The target is peptide deformylase.

Target sequence: MIRPIMTNRTFLSLPSSAATAADAQTAQDLLDTLAAHAHECVGMAANMIGTAKRIIVFDDEGTPRVMFNPEIVSRSGAYEAEEGCLSLPGSRRATRHRTIKVRFEDRDFQPREQTFAGFTAQIIQHEIDHCNGILI

Starting minibinder sequence: EDELLRLLRRIAKPGIDAEEVYRKLLRFIKDFFARGPFDEVRLAQELQRFLRENAGVPDSHLRPTYVVHREIKRQYAQ

The two are predicted to dock like this:
Amino acid sequence: MIRPIMTNRTFLSLPSSAATAADAQTAQDLLDTLAAHAHECVGMAANMIGTAKRIIVFDDEGTPRVMFNPEIVSRSGAYEAEEGCLSLPGSRRATRHRTIKVRFEDRDFQPREQTFAGFTAQIIQHEIDHCNGILI
Amino acid sequence: EDELLRLLRRIAKPGIDAEEVYRKLLRFIKDFFARGPFDEVRLAQELQRFLRENAGVPDSHLRPTYVVHREIKRQYAQ
């Protein structure tokens, strides 16, 4: 189901709690909501649809992906980026890393660890910031 | 017809000549690869500026930069 975009900054500043397999519907709603905003948006965290759970979705080279409980376990190659978010006006600067290794659960709640680089890595880092209550 | 031109027609703000932006984009790509090897981050940063300056795309809207970046990578960074 497509969900309204959360804009309350106090809510968005709260760290999100761990997700479980019971959150599968939230992950589907997040995918549906990202697809509805695909002309402007490349990724989304669950708090952006009003559910403070550690779930992100993003466009991975044209394929939508879901990560539950994403955690960056290593990173390298710092640079500065300018980014925006549907929940917040304007754009903001952020420090990003060219390469990240991410530990997460997939849609079947199977543990995964994968290295991401480049633009996809930037998107993932942005959405993990939302999970941590960072207004970006 | 080049997919980059089709993308620019969808992306460029009203009143902007997408075909002129496309000609500038082709020069941008040539110059980008002349300055060094393909680098996804450098392309994203330079392309974001290009689209802001030539197509009216705000820096906060990452989707236009992302789709053009992906198409440039597909066509030129094989």

All structures and binding effects described here are predicted by computation, and none has been measured.

## Variant 1: p.Gln48Asn

Gln48, in binder helix 3, hydrogen bonds to the backbone of target Glu82. When it is swapped for asparagine, computed binding goes down sharply, and no reliable bound arrangement emerges. Asparagine keeps the amide but is one methylene shorter, so it probably cannot reach the same partner.

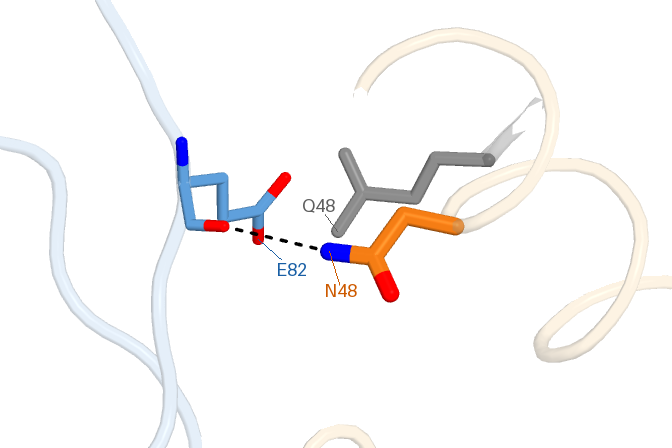
The p.Gln48Asn swap near target Glu82, with the old side chain in gray, the new one in orange and the target in blue. Here and below, any dashes link polar atoms that lie close in one sampled model; a bond that most other predictions lack is treated as absent in the text.

## Variant 2: p.Asp39Glu

This swap lengthens Asp39, a binder loop residue that forms a salt bridge with target Arg98. The modelled interaction gets much weaker. The bridge survives, but binder Ser60 leaves target Ser91, and binder Asp59 lies near the like charge of target Glu82. Accommodating the longer acid may shift the binder at the expense of distant contacts.

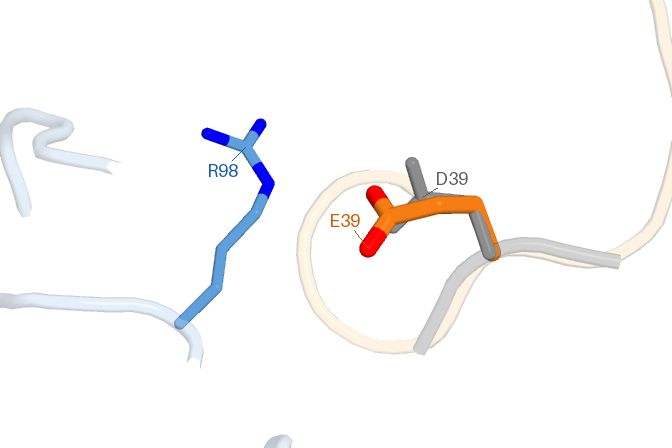
The p.Asp39Glu swap beside target Arg98.

## Variant 3: p.Ala44Lys

Ala44 in binder helix 3 rests against target Phe119. Putting lysine here is predicted to be damaging. Lysine touches target Phe119 and Gln122, but binder Ser60 and Leu62 lose their packing, and binder Tyr66 loses a hydrogen bond to target Asp59. The long side chain seems to gain its extra contact by disturbing the wider fit.

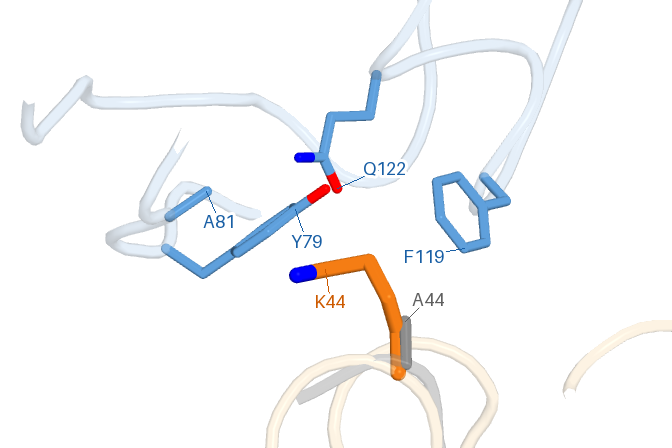
The p.Ala44Lys swap among target Tyr79, Ala81, Phe119 and Gln122.

## Variant 4: p.Gln45Asn

Binder Gln45, also in helix 3, hydrogen bonds to the backbone of target Glu80. Shortening it to asparagine makes the modelled interaction far weaker, and the binder can no longer be placed with confidence. As at position 48, the amide probably needs the full reach of glutamine, since the target backbone has little freedom to meet it.

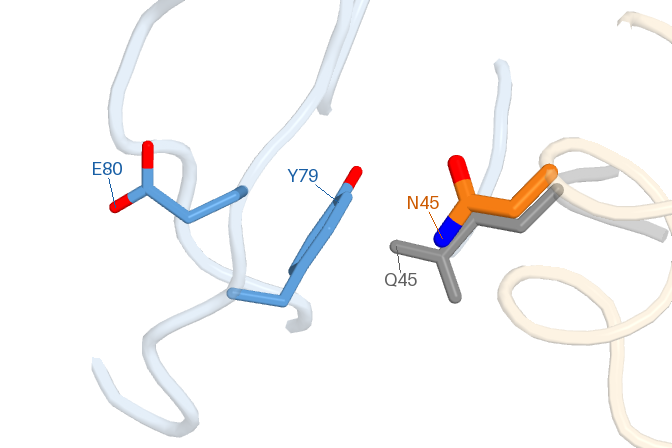
The p.Gln45Asn swap near target Tyr79 and Glu80.

## Variant 5: p.Val41Trp

Tryptophan replaces Val41 of binder helix 3, which nestles against target Tyr79 and Arg98. Computed binding goes down steeply. There is no dependable complex to inspect, but a reasonable inference is that the indole is too large for the space valine fills.

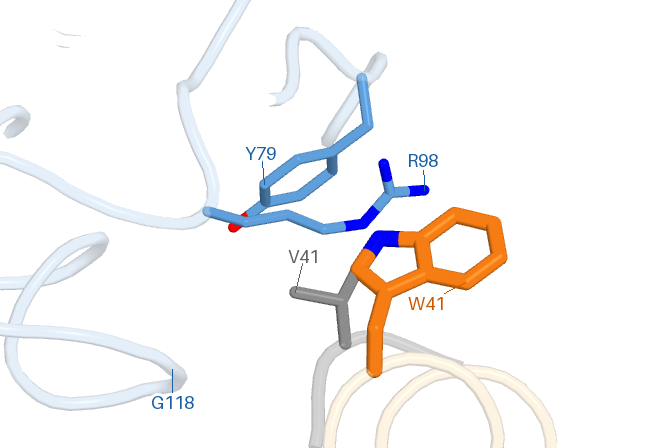
The p.Val41Trp swap with target Tyr79, Arg98 and Gly118.

## Variant 6: p.Arg63Lys

Arg63 in binder helix 4 lies against target Ala38, His39, Glu40 and Val42, hydrogen bonds to the Ala38 backbone, and pairs with target Asp59. With lysine, the modelled interaction gets weaker. Those contacts remain and target Cys41 joins them, but binder Tyr66 loses a hydrogen bond to target Asp59, and binder Asp59 sits near the similarly charged target Glu82. Arginine's broad guanidinium group may position its neighbours in a way that charge alone cannot.

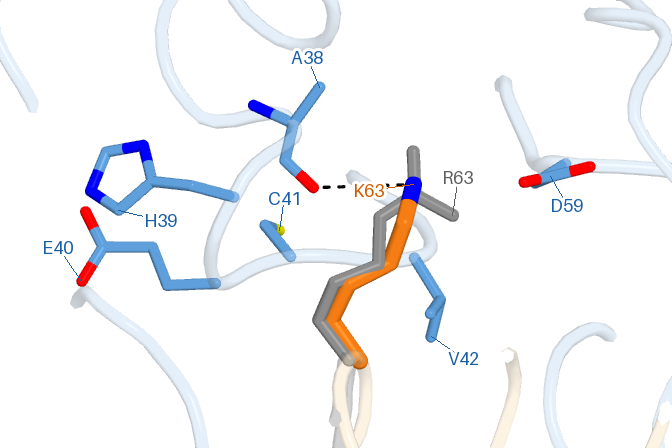
The p.Arg63Lys swap with target Ala38 through Val42 and Asp59.

## Variant 7: p.Lys73Ala

Further along binder helix 4, Lys73 makes a salt bridge with target Glu61. Trimming it to alanine is predicted to be severely damaging and leaves the binder's placement uncertain. A methyl group cannot pair with a carboxylate, which suggests that the lost bridge helps anchor this end of the helix.

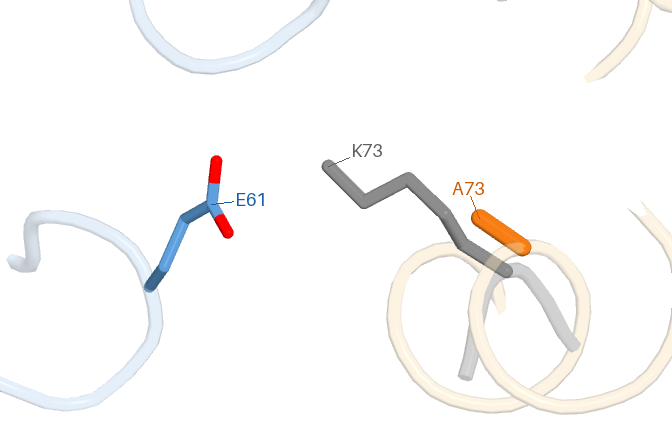
The p.Lys73Ala swap opposite target Glu61.

## Variant 8: p.Val41Phe

Binder Val41, in contact with target Tyr79 and Arg98, now becomes phenylalanine. The modelled interaction gets much weaker, without a trustworthy bound structure. Both aromatic replacements fare alike, so this site probably suits a compact side chain and has little room for a ring.

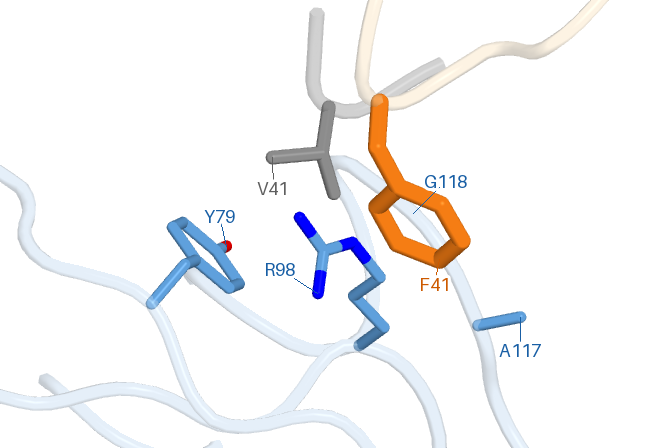
The p.Val41Phe swap among target Tyr79, Arg98, Ala117 and Gly118.

## Variant 9: p.Leu62Gln

Leu62, early in binder helix 4, touches target Glu83. Glutamine is predicted to be tolerated, with no real change, so the starting sequence remains the best design so far. Gln62 trades that contact for packing on target Val42 and a backbone hydrogen bond with target Glu40, which binder His61 also meets. Meanwhile binder Asp59 and Ser60 lose their packing, leaving the former near the negative charge of target Glu82. Gains and losses appear to cancel.

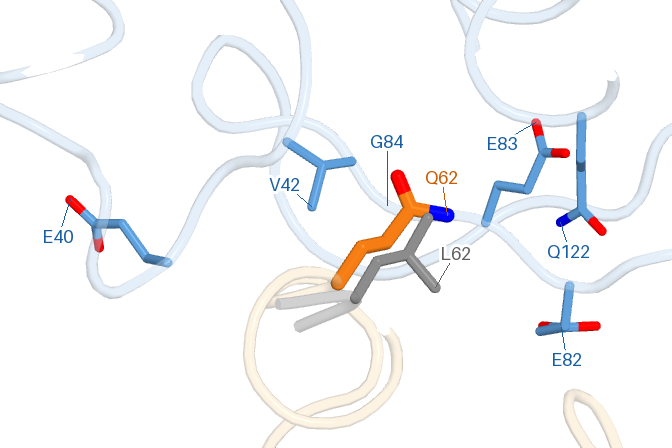
The p.Leu62Gln swap with target residues including Glu40, Val42, Glu82 and Glu83.

## Variant 10: p.Leu62Met

The same binder leucine, next to target Glu83, is swapped for methionine. Computed binding goes up, and this becomes the best design so far, on which the next swap is made. Like glutamine, Met62 reaches target Val42 and forms a backbone hydrogen bond with target Glu40, but it also holds on to Glu83. Its flexible, nonpolar chain plausibly spans both surfaces without displacing the neighbouring binder loop.

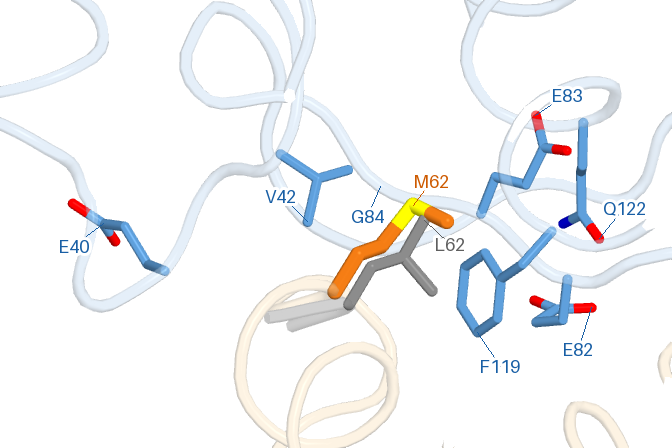
The p.Leu62Met swap with target residues including Glu40, Val42 and Glu83.

## Variant 11: p.Thr65Val

Thr65 in binder helix 4 leans on target Phe119. Valine leaves computed binding about the same and is not carried forward. It touches the same ring with nearly the same branched shape, suggesting that the threonine hydroxyl matters little here.

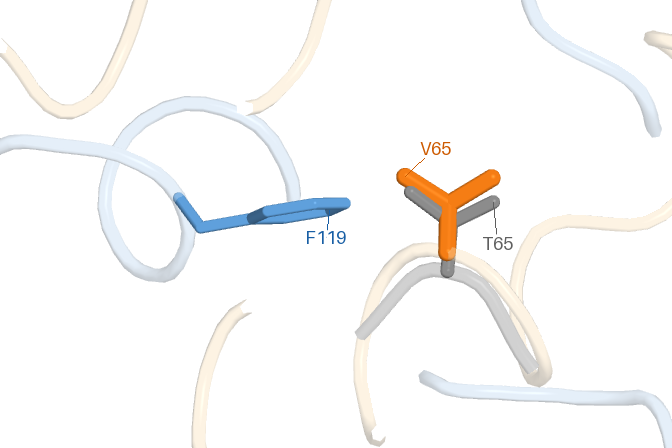
The p.Thr65Val swap beside target Phe119.

## Variant 12: p.Tyr66Val

Tyr66 in binder helix 4 packs against target Val42, Asp59, Phe119 and Ile123. It also hydrogen bonds to the target's Asp59 side chain and its backbone at Asp59 and Glu61. With valine, computed binding goes down drastically, and no convincing complex is found. The small side chain presumably neither fills this space nor replaces the polar bonds.

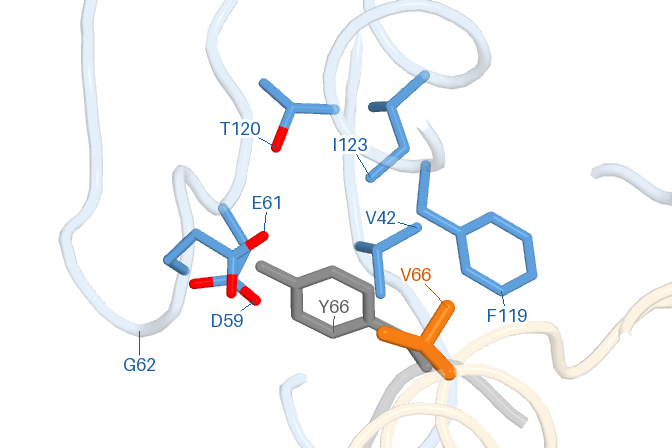
The p.Tyr66Val swap with target residues including Val42, Asp59, Glu61, Phe119 and Ile123.

## Variant 13: p.Tyr66Leu

Leucine takes the place of binder Tyr66, with its mix of packing and hydrogen bonds. The swap is predicted to be highly damaging. Leu66 touches target Val42, Asp59 and Phe119 but misses Ile123 and makes none of the hydrogen bonds. Binder Met62 shifts from target Glu83 to Phe119, binder Glu40 loses its bond to the target backbone, and binder Asp59 leaves target Glu82. Hydrophobic bulk alone seems insufficient to seat the binder.

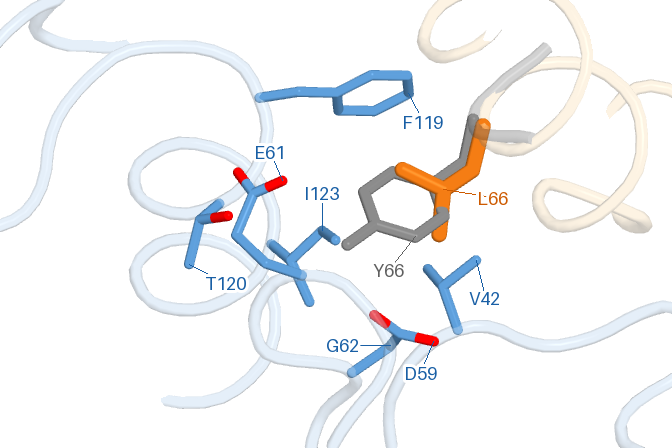
The p.Tyr66Leu swap with target residues including Val42, Asp59, Phe119 and Ile123.

## Variant 14: p.Glu40Asp

Binder Glu40, in helix 3, rests on target Gly118 and hydrogen bonds to the backbone of target Phe119. Aspartate is predicted to be advantageous and joins Met62 in the best design so far. Both contacts persist, binder Val41 now also reaches target Gly118, and binder Tyr66 exchanges its bond to the target's Asp59 side chain for one to Thr120. The shorter acid may let helix 3 settle closer to the target.

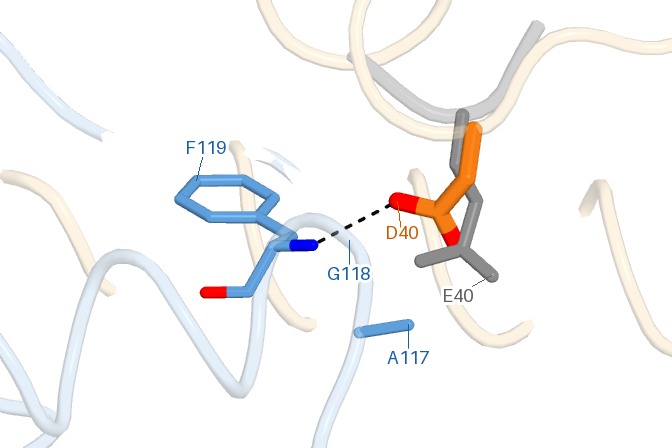
The p.Glu40Asp swap alongside target Ala117, Gly118 and Phe119.

## Variant 15: p.Asp31Asn

Asp31 in binder helix 2 has no lasting contact with the target. The modelled interaction is essentially unchanged by asparagine, and the swap is not kept. Asn31 likewise stays clear of the target, which probably explains why removing the charge matters so little.

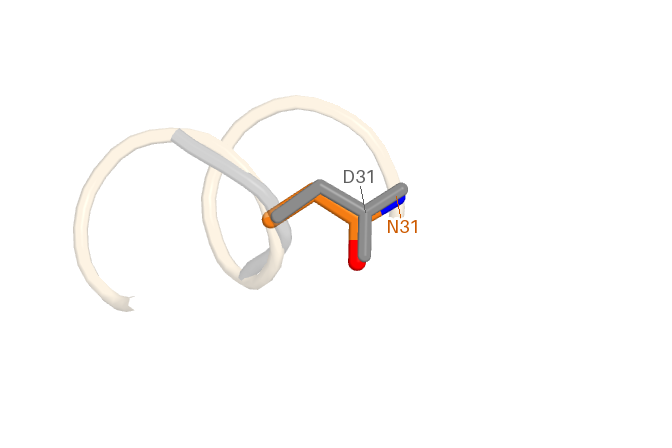
The p.Asp31Asn swap, with no target residue near enough to draw.

## Variant 16: p.Asp39Trp

Binder Asp39, the loop partner of target Arg98, is swapped for tryptophan. Computed binding goes down a long way, and the bound arrangement becomes uncertain. Lost charge and added bulk may both contribute. Since glutamate also fares poorly, the position appears to need a side chain that is short as well as acidic.

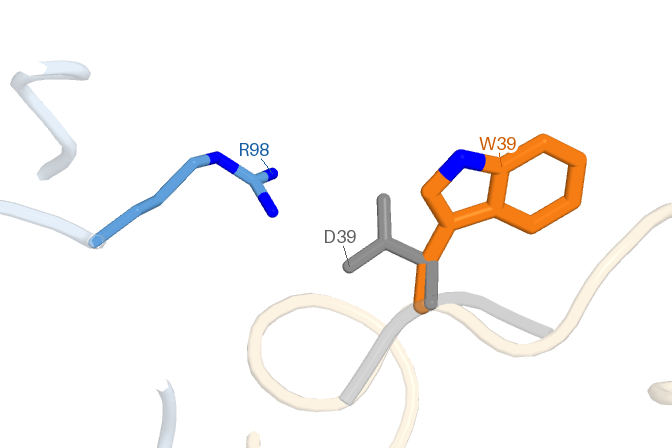
The p.Asp39Trp variant laid onto the earlier design's pose, beside target Arg98.

## Variant 17: p.Tyr66Phe

In the best design so far, binder Tyr66 hydrogen bonds to target Thr120 and to the backbone of target Asp59 and Glu61. Phenylalanine removes only its hydroxyl, and the modelled interaction gets weaker. The ring keeps its packing partners, but the hydrogen bonds vanish, and binder Asp59 lies near the like charge of target Glu82. The penalty is milder than with valine or leucine, implying that ring and hydroxyl each contribute.

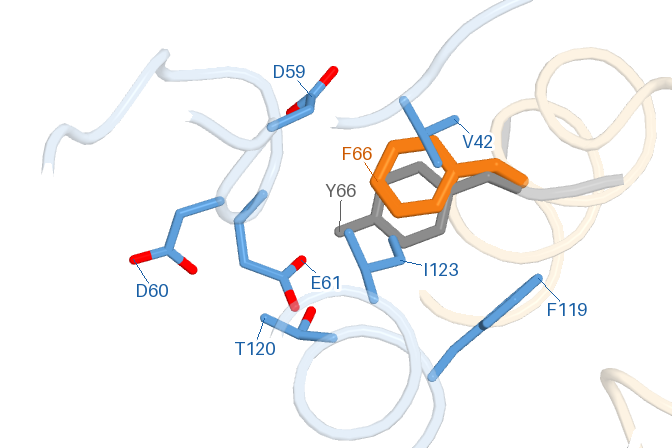
The p.Tyr66Phe swap with target residues including Val42, Asp59, Glu61, Phe119 and Thr120.

## Variant 18: p.Lys73Val

Valine replaces binder Lys73, the salt bridge partner of target Glu61. This is predicted to be very damaging. Val73 makes no persistent target contact, and although binder Tyr66 regains a hydrogen bond to target Asp59, binder Asp40 and Val41 lose their contacts with the target's Gly118 to Phe119 segment. Together with the alanine result, this suggests that the bridge steadies distant parts of the interface.

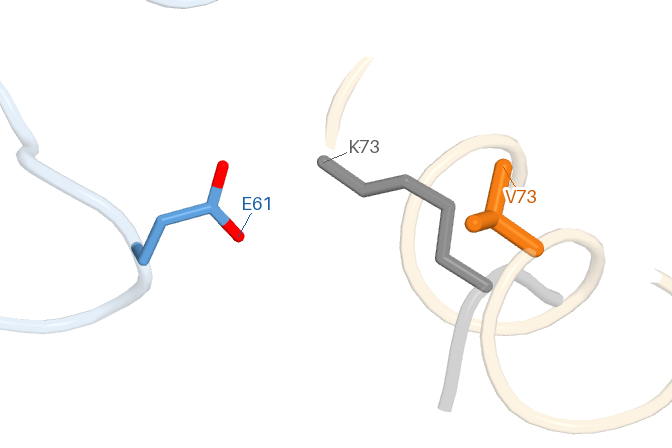
The p.Lys73Val swap opposite target Glu61.

## The final design and what the target wants

The best design overall is p.Glu40Asp + p.Leu62Met, whose modelled interaction is far stronger than that of the starting binder.

Final sequence: EDELLRLLRRIAKPGIDAEEVYRKLLRFIKDFFARGPFDDVRLAQELQRFLRENAGVPDSHMRPTYVVHREIKRQYAQ

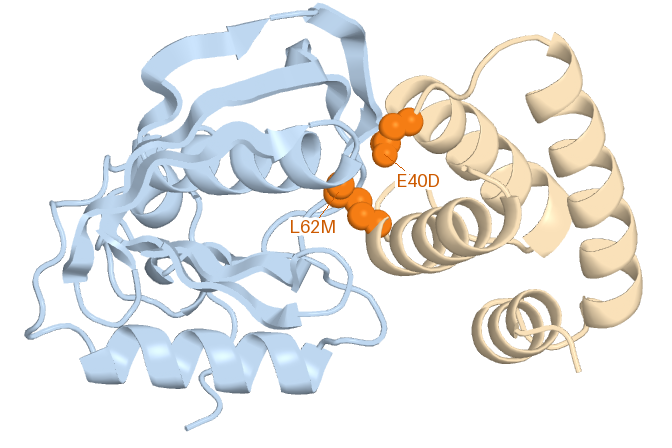
The whole final complex, with the target in pale blue, the binder in pale orange and the changed side chains, Asp40 and Met62, as orange spheres.

The predictions favor a binder that grips through helices 3 and 4. On helix 4, they favor tyrosine at 66, with its ring against target Val42, Phe119 and Ile123 and its hydroxyl available for hydrogen bonds. Around it, binder Arg63 and Lys73 pair with target Asp59 and Glu61, respectively. Methionine is preferred at binder position 62, although only its contact with target Glu83 persists in the final model, and position 65 accepts threonine or valine. Binder His69 touches target Phe119 and binder Arg70 pairs with target Asp59, but neither is tested by a swap.

In and beside binder helix 3, the predictions favor closely matched lengths: aspartate at 39 for target Arg98, aspartate at 40 for the target's Phe119 backbone, compact Val41 and Ala44 for packing, and glutamines at 45 and 48 to reach the backbone of target Glu80 and Glu82. They disfavor enlarging binder residues 39, 41 or 44, shortening either glutamine, exchanging Arg63 for lysine, removing the charge at 73, and giving up either the ring or the hydroxyl of Tyr66.